The target is a response regulatory domain-containing protein from bacteria; domains of this family typically act as switches in signalling, turned on by phosphorylation of an aspartate.

Target sequence: MYRILIVDDNFENRQLLAEILREIAECDFAANGLEAVNAYNLSIKKNPYNLILLDIEMPGINGLEILKKIRESEKTAGIRLGEGVPIIIVTAYEKRFLEAFNYGCDDYVLKPIDPDILVKKIEQKMRI

The binder is a nanobody, a single antibody domain that reaches its target mainly through three loops, CDR1 to CDR3.

Starting design: EVQLVESGGGLVQAGGSLRLSCVASGITLISSPMAWYRQPPGNERDWVATIAKDLTYYADSVKGRFTVSRDNAKNTLYLQMNSLEPEDTATYYCWDIGNRIWGQGTLVTVSS

Residues are numbered sequentially along each chain as shown, not by an antibody scheme. Every structure and every effect on binding described here is a plausible estimate from a structure prediction model; none has been measured.

In the starting model, the nanobody sits over a target helix carrying F97, L98, F101 and N102, and reaches the neighbouring loops and the strand residues D107 and Y108. From CDR1, binder P33 rests on target F101. From CDR2, T50 also meets F101, while L55 and Y57 lie along L98. In CDR3, R100 forms a salt bridge with target D106 and hydrogen-bonds to the backbone of G82 and G84, although target R71, another positive charge, is close by. Framework residues Y37 and W102 cover L81, and E44 pairs with K75.

The first candidate carries G98->F in CDR3. G98 has no side chain to offer, but its backbone hydrogen-bonds to target K125. The substitution is predicted to be beneficial. F98 keeps that backbone bond and adds contacts with F101 and D107, while L55 loses its contact with E94. The likely gain is aromatic surface against F101. F98 enters the reference.

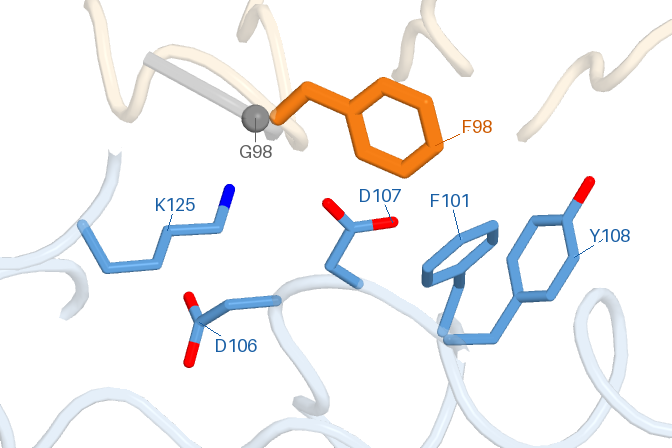
G98->F in CDR3, near target F101, D107 and K125, with the old side chain in gray, the new one orange and the target's residues blue. Each close-up shows one of several predicted models, with close polar atoms joined by dashes; only those that persist from model to model count as bonds in the text.

Next comes A52->F in CDR2, where the small A52 touches target F97. This too is predicted to be beneficial. F52 still meets F97 and now reaches Y108 as well, so a larger aromatic side chain probably covers more of this greasy, aromatic surface. The reference now carries F52 alongside F98.

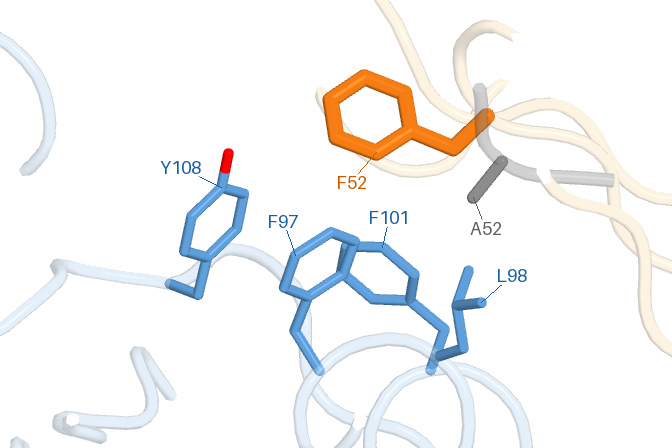
A52->F in CDR2, facing target F97 and Y108.

The same position is changed again with F52->R, which replaces the ring lying against F97 and Y108 with a long, positively charged chain. The candidate is predicted to be strongly deleterious, and the model no longer places residue 52 with confidence. A charge is probably a poor substitute for an aromatic ring on this surface. The reference keeps F52.

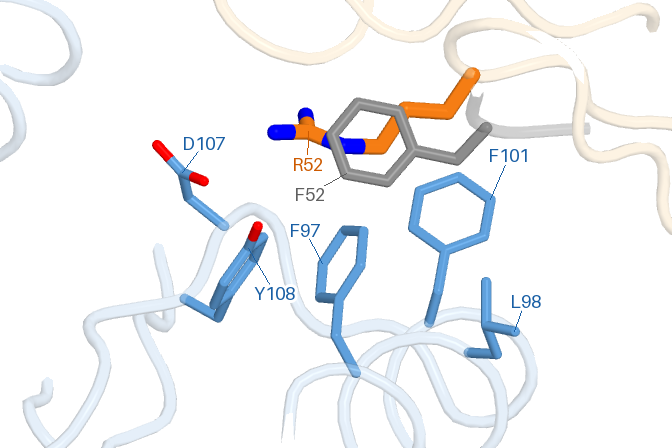
F52->R in CDR2, with target F97, L98, F101 and Y108 around it.

In CDR1, P33->I swaps one compact, greasy residue for another at the spot where P33 meets target F101. It is predicted to be strongly deleterious, with no reliable placement for I33. Since isoleucine is also hydrophobic, greasiness alone does not seem to be enough here; proline's rigidity may matter to the loop. P33 stays.

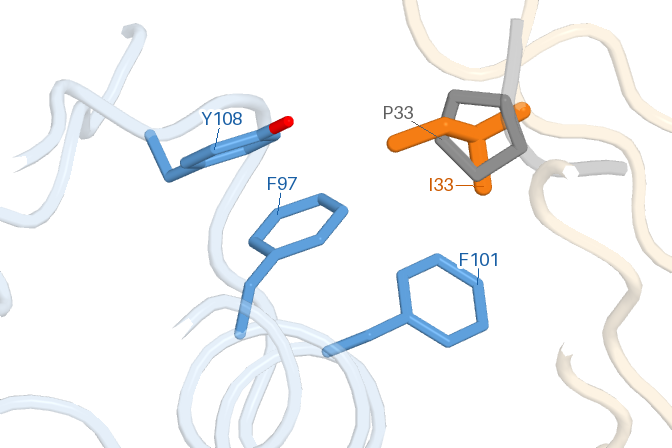
P33->I in CDR1, beside target F97 and F101.

F98->W returns to CDR3, where F98 lies against target D107 and its backbone bonds to K125. A bigger aromatic takes its place, and the result is predicted to be deleterious. Yet W98 retains both contacts and even gains a hydrogen bond to D107. The contacts therefore do not explain the loss, though the extra bulk may fit less well. F98 remains in the reference.

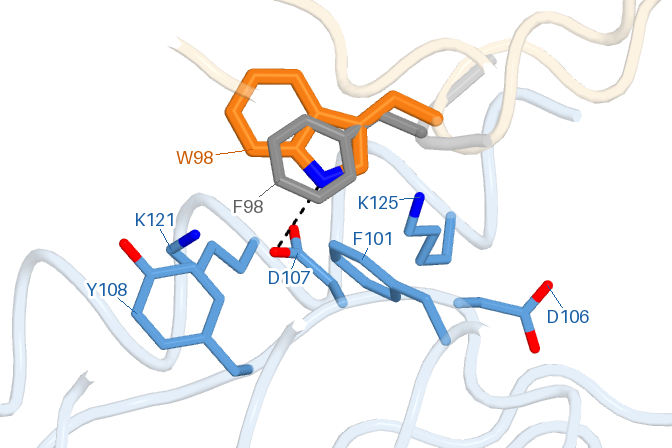
F98->W in CDR3, near target D107 and K125.

One residue along, N99->S shortens a polar side chain that only grazes target I128. This candidate is predicted to be deleterious, although S99 makes the same slight contact with I128. Nothing in the contacts accounts for the drop, and the reference retains N99.

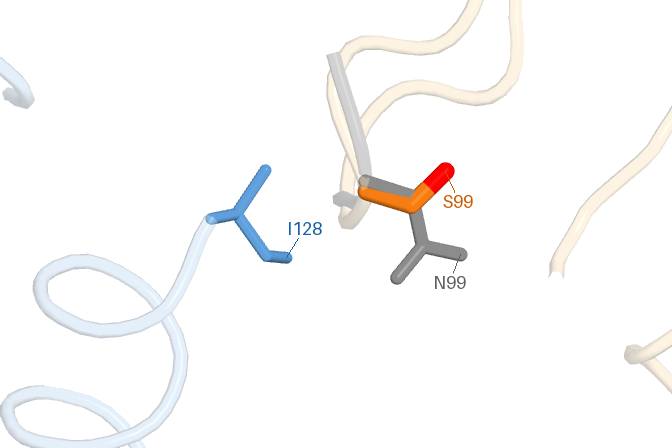
N99->S in CDR3, close to target I128.

P33->F puts a large aromatic ring in CDR1 where proline meets F101. One might hope for ring-to-ring contact, but the substitution is predicted to be strongly deleterious, and F33 has no dependable position in the model. Like isoleucine, phenylalanine lacks proline's rigid backbone, which again is a possible reason rather than a demonstrated one. P33 is kept.

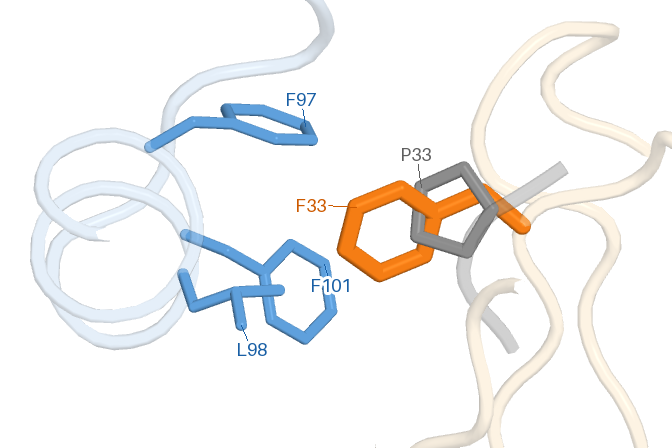
P33->F in CDR1, beside target F97, L98 and F101.

R100->D reverses a charge in CDR3. R100 pairs with target D106, hydrogen-bonds to the backbone of G82, G84 and V85, and lies against P86 and I128, all despite the nearby positive charge of R71. The candidate is predicted to be strongly deleterious, and D100 cannot be placed confidently. The salt bridge is gone, and an acid facing D106 would probably be repelled. R100 stays in the reference.

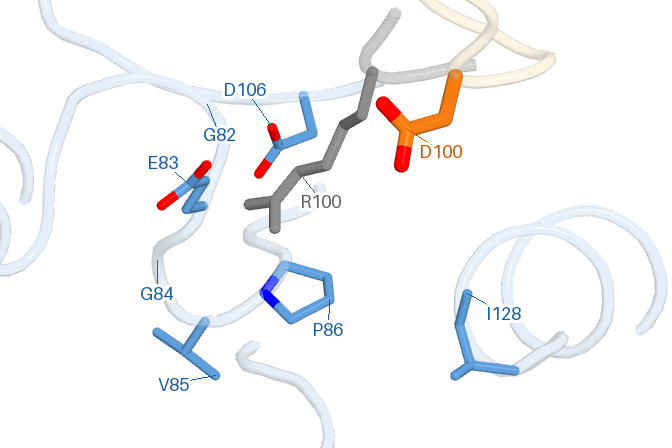
R100->D in CDR3, among target G82, G84, V85, D106 and I128.

R100->Y tests an uncharged aromatic at the same site, giving up the pairing with D106 while keeping a sizeable side chain that can still hydrogen-bond. It is also predicted to be strongly deleterious, and the model finds no trustworthy position for Y100. Size and polarity do not appear to replace the positive charge. The reference is unchanged.

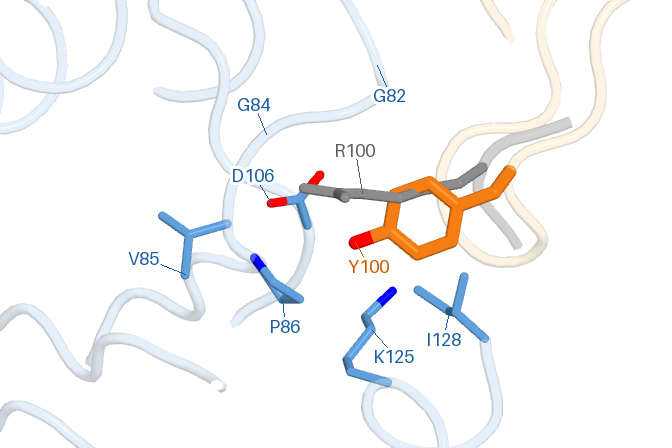
R100->Y in CDR3, among target G82, G84, V85, D106 and I128.

With N99->K, the residue that grazes I128 becomes longer and positively charged. The candidate is predicted to be deleterious. K99 shifts its slight contact to target Q124, and F52 and Y57 both gain contact with L98, but R100 loses its hydrogen bond to the backbone of V85. That loss may contribute, though it is not shown to be the cause. N99 is retained.

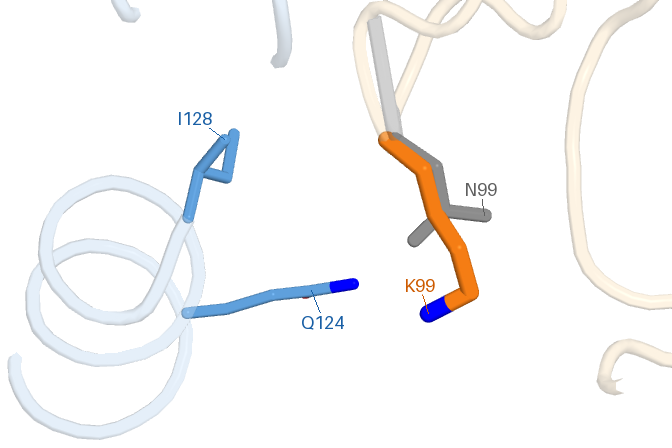
N99->K in CDR3, close to target Q124 and I128.

F98->E exchanges the aromatic ring beside D107 for an acid, at the position whose backbone bonds to K125. It is predicted to be strongly deleterious, with E98 left without a settled position. K125 might have attracted the new negative charge, but D106 and D107 are also nearby, and repulsion from them is a likely cost. F98 stays.

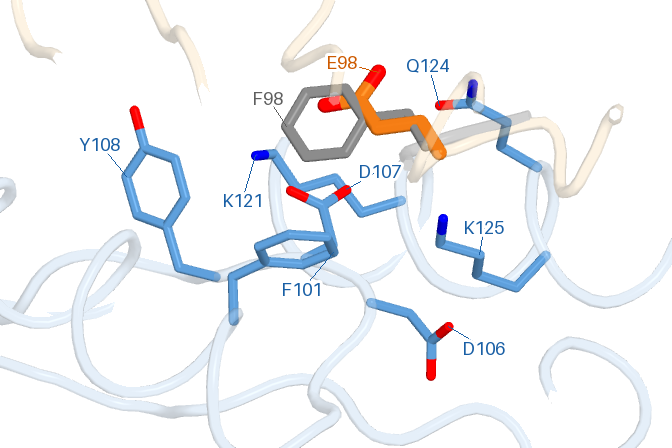
F98->E in CDR3, near target D106, D107 and K125.

In CDR2, Y57->D replaces a large aromatic that lies against target N102 with a small acid. This substitution is predicted to be beneficial. D57 hydrogen-bonds to N102 and touches L98; elsewhere, T50 gains its own hydrogen bond to N102 and R100 gains contact with G82. The better polar match with N102 is the likeliest reason. D57 joins F98 and F52 in the reference.

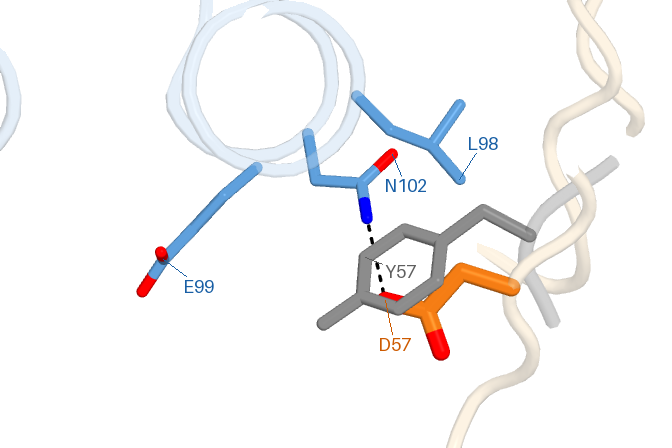
Y57->D in CDR2, near target L98 and N102.

T50->P removes the side chain that now bonds to N102 and also touches L98. The candidate is predicted to be neutral. P50 keeps L98 and adds F101, while A35 and Y37 also reach F101; in exchange, P33 moves from F101 to F97, F98 leaves F101 and R100 leaves G82. Greasy contact may roughly offset the lost hydrogen bond. T50 stays in the reference.

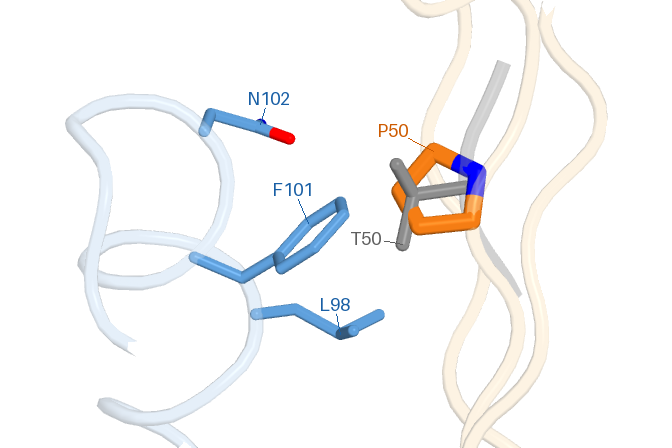
T50->P in CDR2, near target L98, F101 and N102.

L55->I is a subtle change in CDR2, trading one branched, greasy side chain for another of equal size against target L98. It is predicted to be neutral. I55 keeps the L98 contact, and E44 adds some contact with K75. Such similar chemistry probably serves L98 equally well. The reference keeps L55.

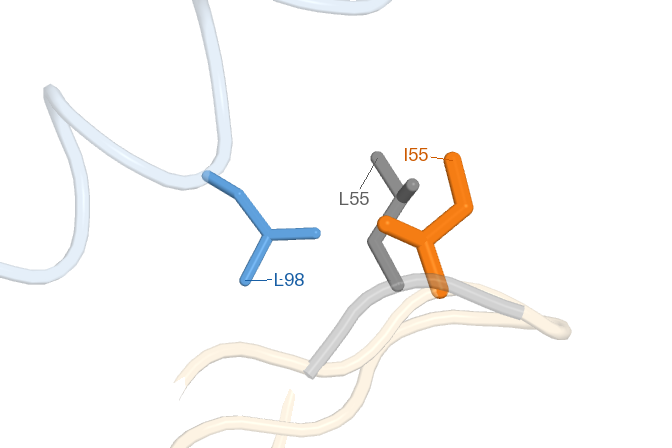
L55->I in CDR2, against target L98.

F52->Y adds a hydroxyl to the ring that covers F97, F101 and Y108. This, too, is predicted to be neutral. Y52 holds all three contacts and gains a hydrogen bond to Y108, but the extra bond brings no predicted advantage. What the two residues share, an aromatic ring, is probably what counts. F52 is kept.

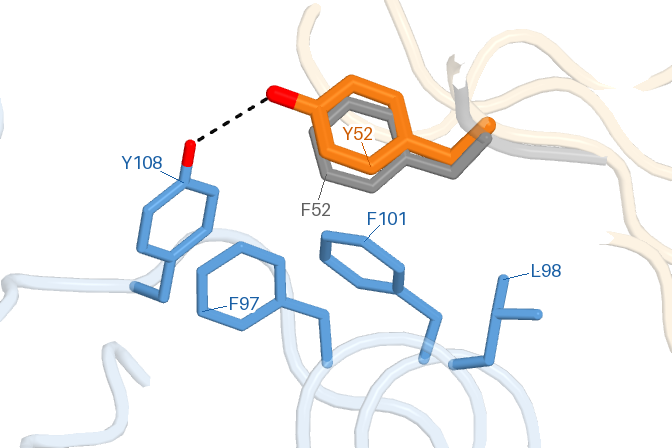
F52->Y in CDR2, facing target F97, F101 and Y108.

R100->G strips the side chain from the residue that pairs with D106, bonds to the backbone of G82, G84 and V85, and touches I128. It is predicted to be strongly deleterious. G100 makes no lasting contact with the target, which fits the loss of everything the arginine side chain provides. R100 remains.

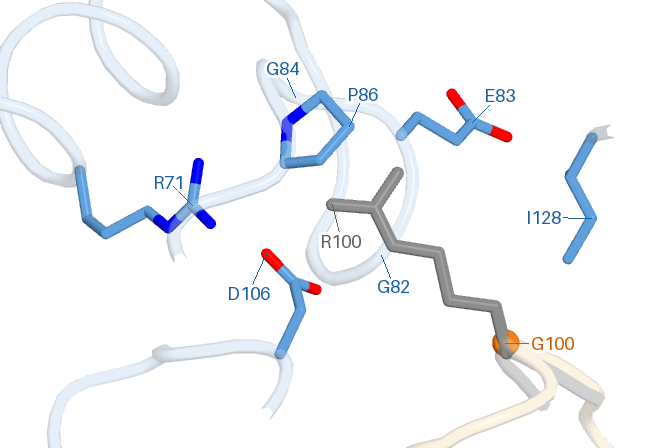
R100->G in CDR3, among target G82, G84, D106 and I128.

R100->M keeps a long, flexible side chain but removes its charge and hydrogen-bonding groups. The candidate is again predicted to be strongly deleterious. M100 still touches I128, but the salt bridge with D106 and the bonds to the loop backbone are gone. Length and greasiness are apparently not enough, and R100 keeps its place.

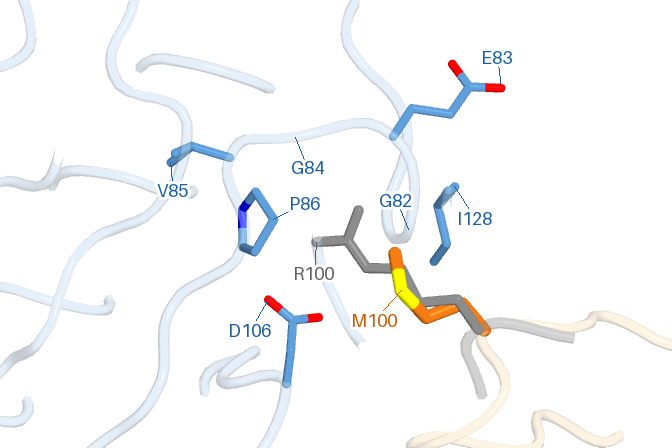
R100->M in CDR3, among target G82, G84, V85, D106 and I128.

T56->E places a negative charge in CDR2 where T56 only brushes target L98. It is predicted to be neutral, and E56 brushes L98 in the same way. With so little contact before or after, there is probably little to win or lose. T56 stays in the reference.

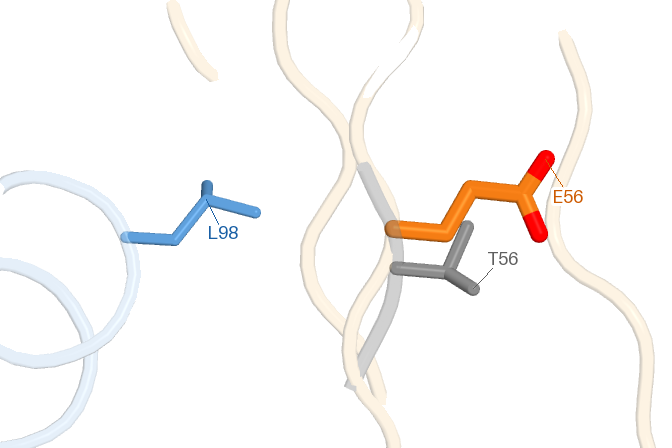
T56->E in CDR2, beside target L98.

P33->E brings an acid to the CDR1 position that rests on F101. The substitution is predicted to be strongly deleterious. E33 has no stable target contact. A35 and T50 move onto F101 and F52 reaches E94, but T50 loses its bond to N102, F98 leaves F101 and R100 leaves G82. A charge is probably unwelcome against F101, and proline's rigidity is lost as well. P33 stays.

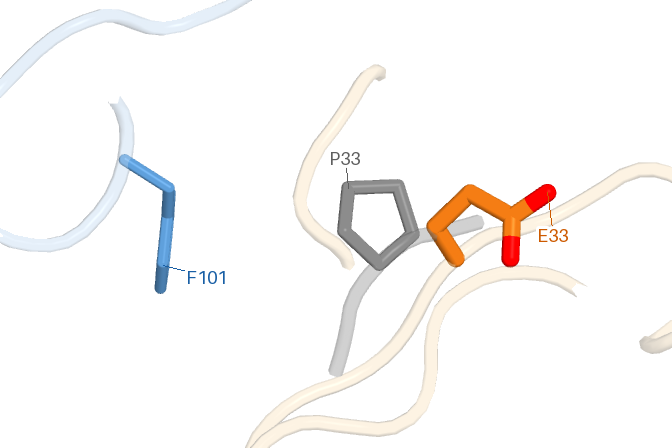
P33->E in CDR1, beside target F101.

The overall best design is therefore the starting nanobody with G98->F, A52->F and Y57->D, and its predicted improvement over the start is large.

Final design: EVQLVESGGGLVQAGGSLRLSCVASGITLISSPMAWYRQPPGNERDWVATIFKDLTDYADSVKGRFTVSRDNAKNTLYLQMNSLEPEDTATYYCWDIFNRIWGQGTLVTVSS

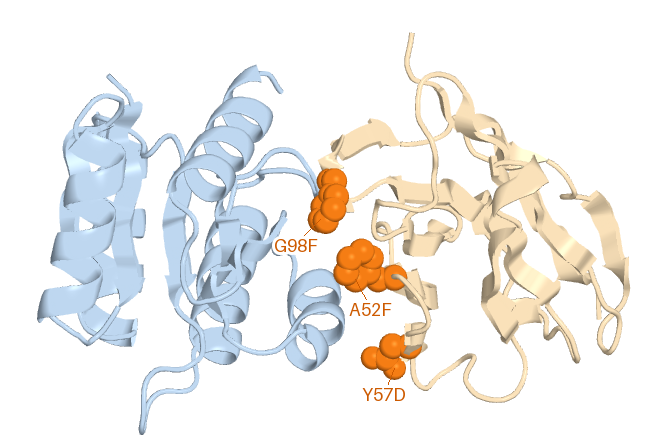
The whole final complex, with the target pale blue, the binder pale orange and the side chains that differ from the start shown as orange spheres.

What this target wants, as far as the predictions show, is a positive charge at one edge and aromatic surface beside it. Position 100 most clearly needs arginine, which pairs with target D106 and bonds to the backbone of the G82 to V85 loop; an acid, a tyrosine, a methionine and a glycine all fail there. Position 52 favors an aromatic ring over F97, F101 and Y108, with phenylalanine and tyrosine predicted to be equivalent and arginine poor. Position 98 favors phenylalanine near F101 and D107; tryptophan is less favorable, and glutamate, close to two target acids, is much worse.

Position 33 favors proline against F101. Greasy, aromatic and acidic replacements all fail, so rigidity is a reasonable guess, not an established cause. Around N102, a small acid at position 57 is favored over tyrosine, while position 50 tolerates either threonine or proline. L98 accepts leucine or isoleucine from position 55, and position 56 seems to matter little. Position 99 favors asparagine over serine or lysine, for reasons the contacts leave unclear. The predictions thus favor keeping R100 and P33, covering the F97, F101 and Y108 surface with an aromatic ring, and avoiding acids beside D106 and D107.